A binder for this site on a NifU family protein from Spirochaetales had to cover a helical surface of mixed chemistry. Aliphatic and aromatic side chains lay close to small polar groups, charges of both signs and a cysteine-containing loop, so the problem was to bury the greasy parts without leaving polar atoms stranded. All structures and outcomes here came from computational prediction, and none was measured in a lab.

Target sequence: MADNIEKSVIDAINAIRPALQNDGGDIEFINYDAESKNAHVKLVGACAGCPMSQLTLTNGVQRYIRETVDPEITVINDNQI

Starting minibinder, 67 residues: SNSEDFFIMVFLEIIEEHIEKMDAKDLEHEIRMLRRILKRGKLSPSVREMIEKLLPKLERRLEELQN

Each mutant was built on, and compared with, the best design so far, called the template. All swaps were in the binder.

## Mutant 1: R36→K

R36, on helix 2, only grazed the target's D23. Predicted affinity was about the same with lysine, and the template stayed. K36 grazed D23 too, as might be expected when one long cation replaces another.

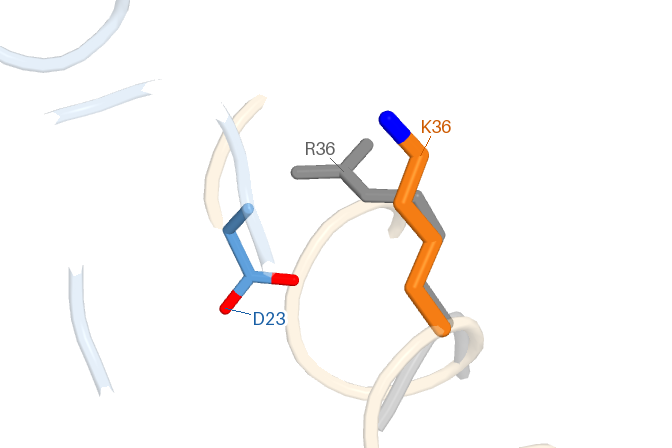
R36→K beside target D23, with the old side chain gray, the new one orange and the target's residues blue. Throughout, dashed lines are the polar contacts of just the one model drawn; the discussion ignores those that don't recur across predictions.

## Mutant 2: E30→F

E30, also on helix 2, made marginal contact with target S53. The swap left predicted affinity essentially unchanged and was not kept. F30 packed against target S53 and T56, while binder H18 and M22 reached target M52, and binder D26 reached target C50. However, binder F7, V10 and H29 lost target L20, G60 and C50, respectively, so gains and losses may have cancelled.

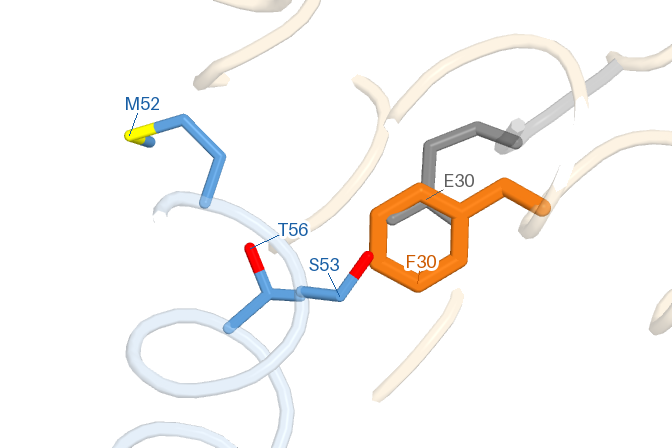
E30→F with target M52, S53 and T56.

## Mutant 3: E17→Y

On helix 1, E17 formed a salt bridge with target R63. Tyrosine lowered predicted affinity and was dropped. The mutant could not be placed reliably on the target, so its contacts were unknown, but losing the charge pair was a likely cause.

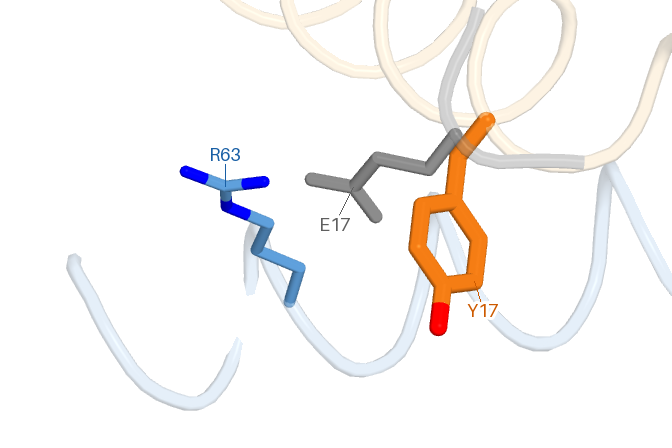
E17→Y next to target R63.

## Mutant 4: E17→K

This swap put a positive charge in place of the same partner of target R63. Predicted affinity was again lower, and E17 stayed. No dependable binding mode emerged. Lysine could have repelled the arginine, though the missing carboxylate would explain both results here.

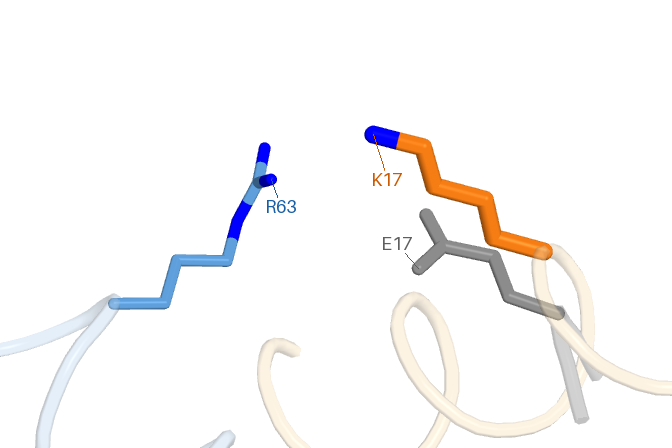
E17→K next to target R63.

## Mutant 5: I14→R

I14, on helix 1, rested against target T56, N59 and R63. With arginine, predicted affinity fell, so the template was retained. The modelled complex was too uncertain to read. A long cation probably fitted poorly in a packed position beside the target's own arginine.

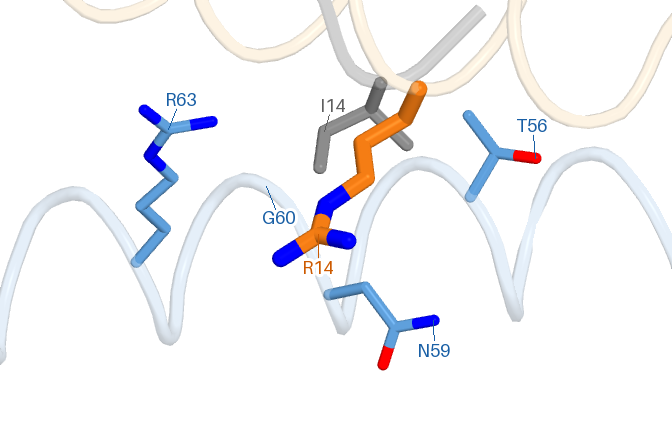
I14→R among target T56, N59, G60 and R63.

## Mutant 6: I14→V

Valine trimmed one carbon from that same isoleucine facing target T56, N59 and R63. Predicted affinity was higher, and this became the template. V14 touched the same residues, so the contacts did not explain the gain. Together with the arginine result, it suggested limited room at this spot.

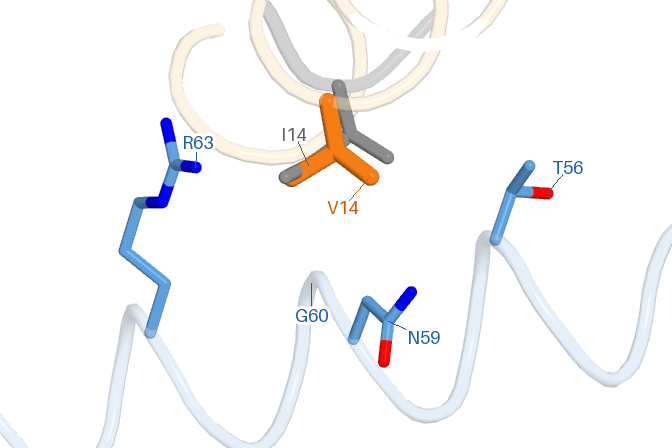
I14→V among target T56, N59, G60 and R63.

## Mutant 7: K25→R

K25, on helix 2, had no consistent contact with the target. Arginine made no real difference to predicted affinity and was not adopted. R25 brushed G49 and C50 in the target's loop, apparently too lightly to matter.

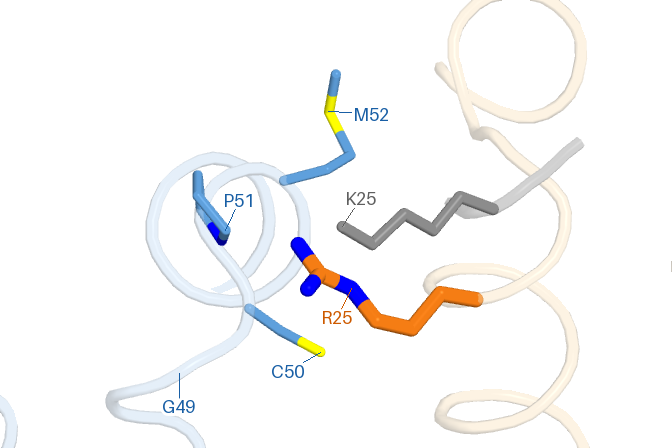
K25→R near target G49, C50, P51 and M52.

## Mutant 8: S3→F

Near the start of helix 1, S3 lay just within reach of target A15 and Y64. Predicted affinity was far lower with phenylalanine, and the swap was discarded. There was no trustworthy pose to inspect. The ring may have crowded the target where serine left clearance, or removing serine may have unsettled the helix's first turn.

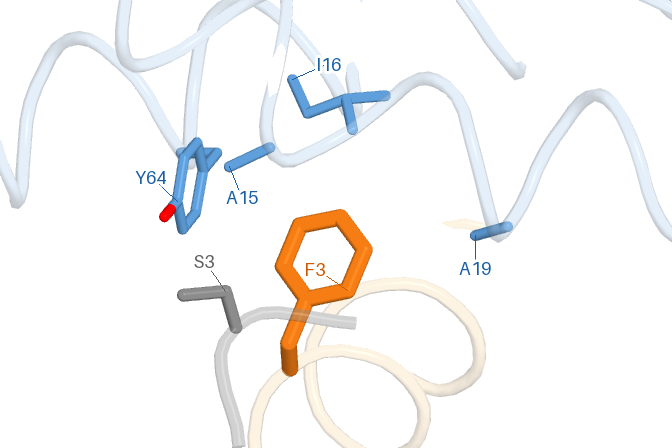
S3→F with target A15, I16, A19 and Y64.

## Mutant 9: K25→L

Here a hydrophobic side chain replaced K25, which lacked a steady partner on the target. Predicted affinity held level, leaving the template as it was. L25 found no partner either. Tolerance of both arginine and leucine suggested that this position contributed little to the interface.

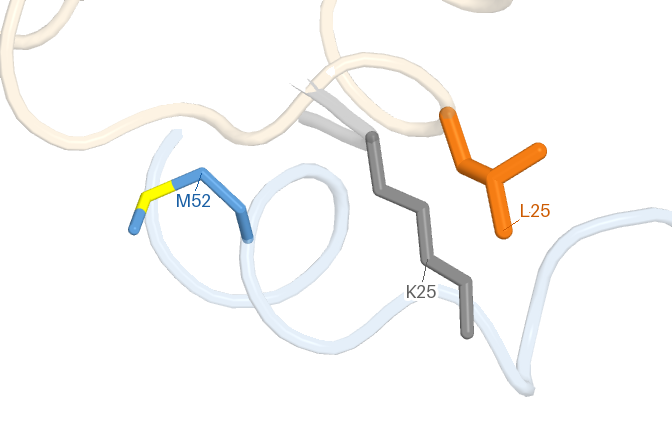
K25→L near target M52.

## Mutant 10: V10→I

V10, on helix 1, sat against target G60 and R63. Isoleucine raised predicted affinity and joined V14 in the template. I10 kept both contacts and added target Y64, while binder H18 settled onto target T56. Glycine leaves a hollow on a helix surface, and the extra carbon plausibly filled more of the space between G60 and Y64.

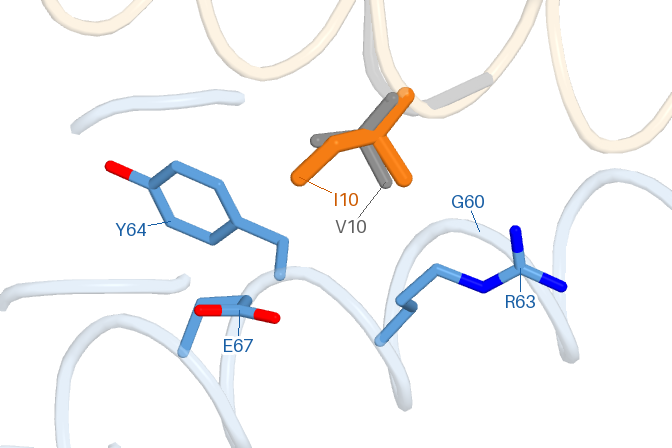
V10→I with target G60, R63, Y64 and E67.

## Mutant 11: H29→N

H29, on helix 2, was hydrogen-bonded to target S53. The mutant roughly matched the template in predicted affinity and was set aside. N29 only skimmed target C50, and binder M33 lost its contact with target D23. The hydrogen bond may have been worth little, as often happens when water can substitute.

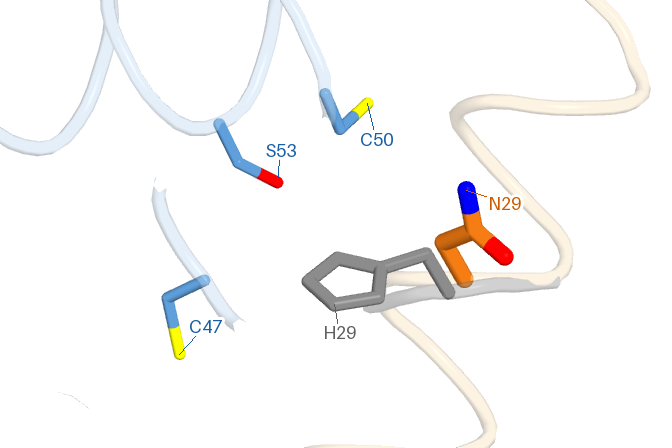
H29→N with target C47, C50 and S53.

## Mutant 12: K21→M

At the end of helix 1, K21 made glancing contact with target M52. Predicted affinity rose with methionine, which was carried forward. M21 still only glanced off M52, so the contacts offered no clear explanation. An uncharged side chain may simply have been a better neighbour for the target's methionine.

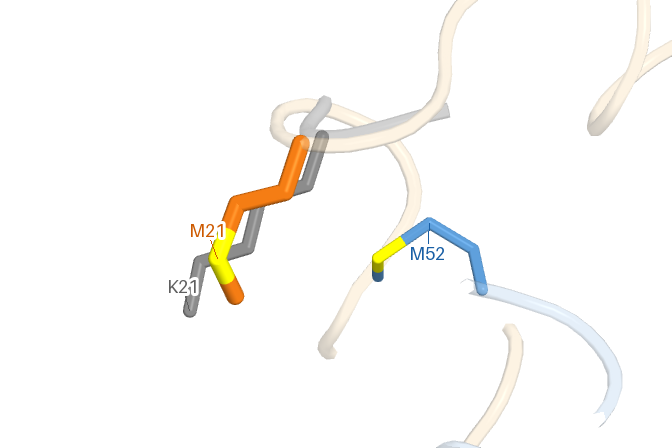
K21→M beside target M52.

## Mutant 13: F6→Y

F6, on helix 1, lay against target Y64, E67 and T68. Adding a hydroxyl had no appreciable effect on predicted affinity, so phenylalanine remained. Y6 stayed on Y64 and hydrogen-bonded to E67 but no longer packed against T68, and binder V14 lost target R63. The polar gain perhaps just offset the lost packing.

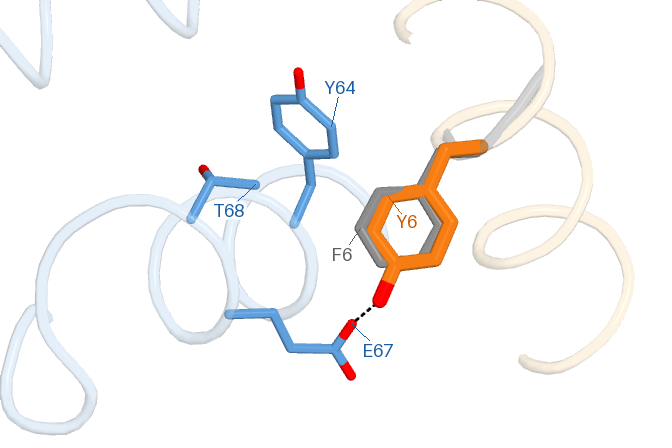
F6→Y with target Y64, E67 and T68.

## Mutant 14: E4→D

E4, early in helix 1, leaned on target P18 and hydrogen-bonded to the backbone of A19. Shortening it sent predicted affinity far lower, and the template kept glutamate. D4 made only faint contact with target A15, P18 and A19, and binder V14 lost target R63. Since the charge was unchanged, the likely problem was reach, perhaps compounded by aspartate's weaker helix preference.

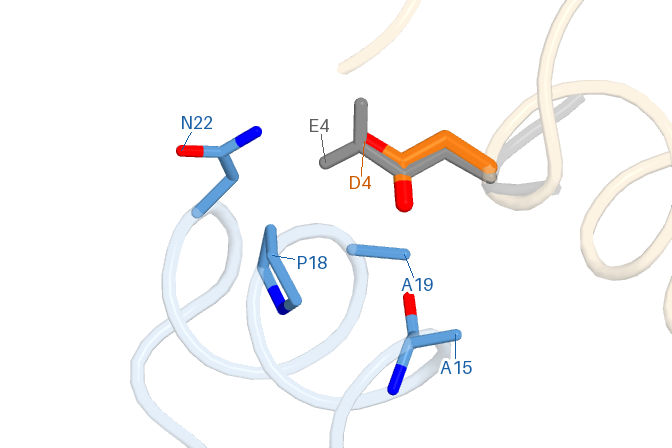
E4→D with target A15, P18, A19 and N22.

## Mutant 15: F11→L and E30→F

In the template, F11 on helix 1 packed against target T56 and L57, and E30 on helix 2 now hydrogen-bonded to target S53. Swapping both gave a far higher predicted affinity and a new template.

L11 retained T56 and L57, and F30 covered S53, T56 and L57. Elsewhere, binder E4 packed onto target A19, E13 gained a salt bridge to R63, and H18 reached L55. Binder F7, V14 and H29 gave up target L20, R63 and C50, respectively.

The smaller leucine may have made room for a ring arriving on the same patch from the other helix. Still, E30→F alone had been neutral in an earlier template and F11→L was never tried alone, so neither swap could be given the credit.

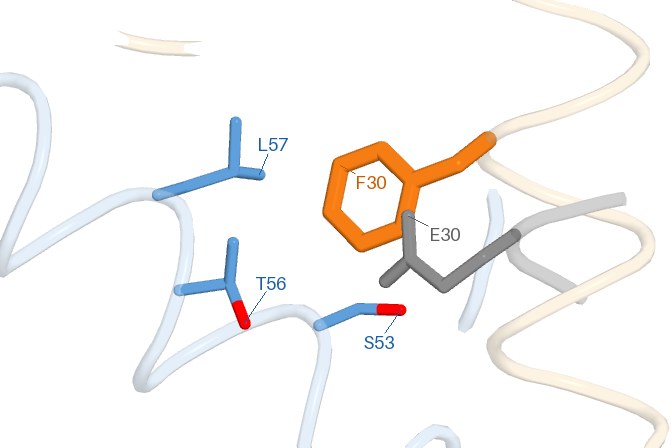
E30→F with target S53, T56 and L57.

## Mutant 16: D26→A

D26, on helix 2, touched target C50 and M52 and hydrogen-bonded to the backbones of M52 and S53, as well as the S53 side chain. Predicted affinity scarcely moved with alanine, and the swap was not taken up. A26 kept only the packing against M52. Binder I10 traded target G60 for E67, V14 regained R63, and H18 lost M52. The aspartate's hydrogen bonds may have only just repaid the cost of stripping water from its charge.

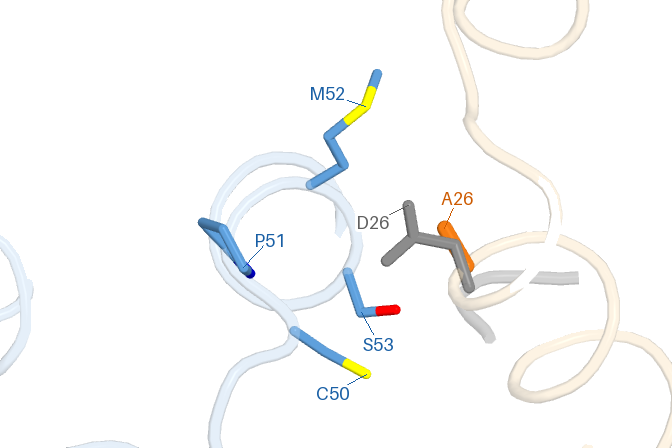
D26→A with target C50, P51, M52 and S53.

## What the predictions favored

The best design was mutant 15, which carried V10→I, F11→L, I14→V, K21→M and E30→F. Its predicted affinity was far higher than that of the starting design, and its interface was modelled with confidence.

Final sequence: SNSEDFFIMILLEVIEEHIEMMDAKDLEHFIRMLRRILKRGKLSPSVREMIEKLLPKLERRLEELQN

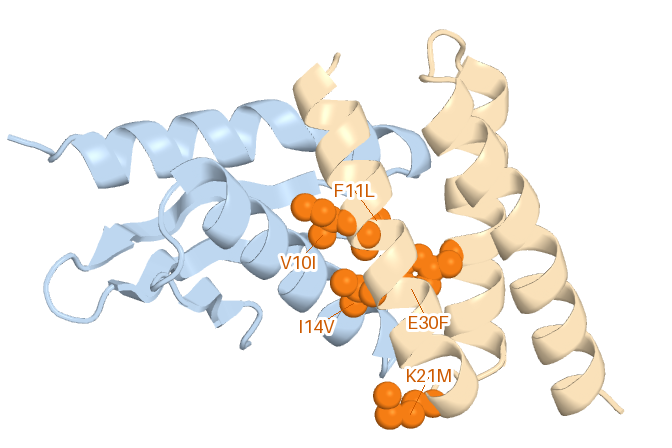
The whole final complex, with the target pale blue, the binder pale orange and side chains that differ from the start as orange spheres.

The predictions favored a closely fitted hydrophobic stripe along binder helix 1. F6 and F7 lay against target Y64, isoleucine at 10 covered G60, and a compact valine at 14 met T56 and N59. Leucine at 11 and phenylalanine at 30 were favored as a pair over target T56 and L57, and methionine was preferred to lysine at 21, near target M52.

Around that core, the predictions favored two binder glutamates: E4, long enough to reach the backbone of target A19, and E17, paired with target R63. Binder positions 25, 26, 29 and 36 tolerated the swaps tried, even where hydrogen bonds disappeared. The changes to avoid, judging by predicted affinity, were a bulky ring at 3, a shorter acid at 4, a long cation at 14 and loss of the negative charge at 17.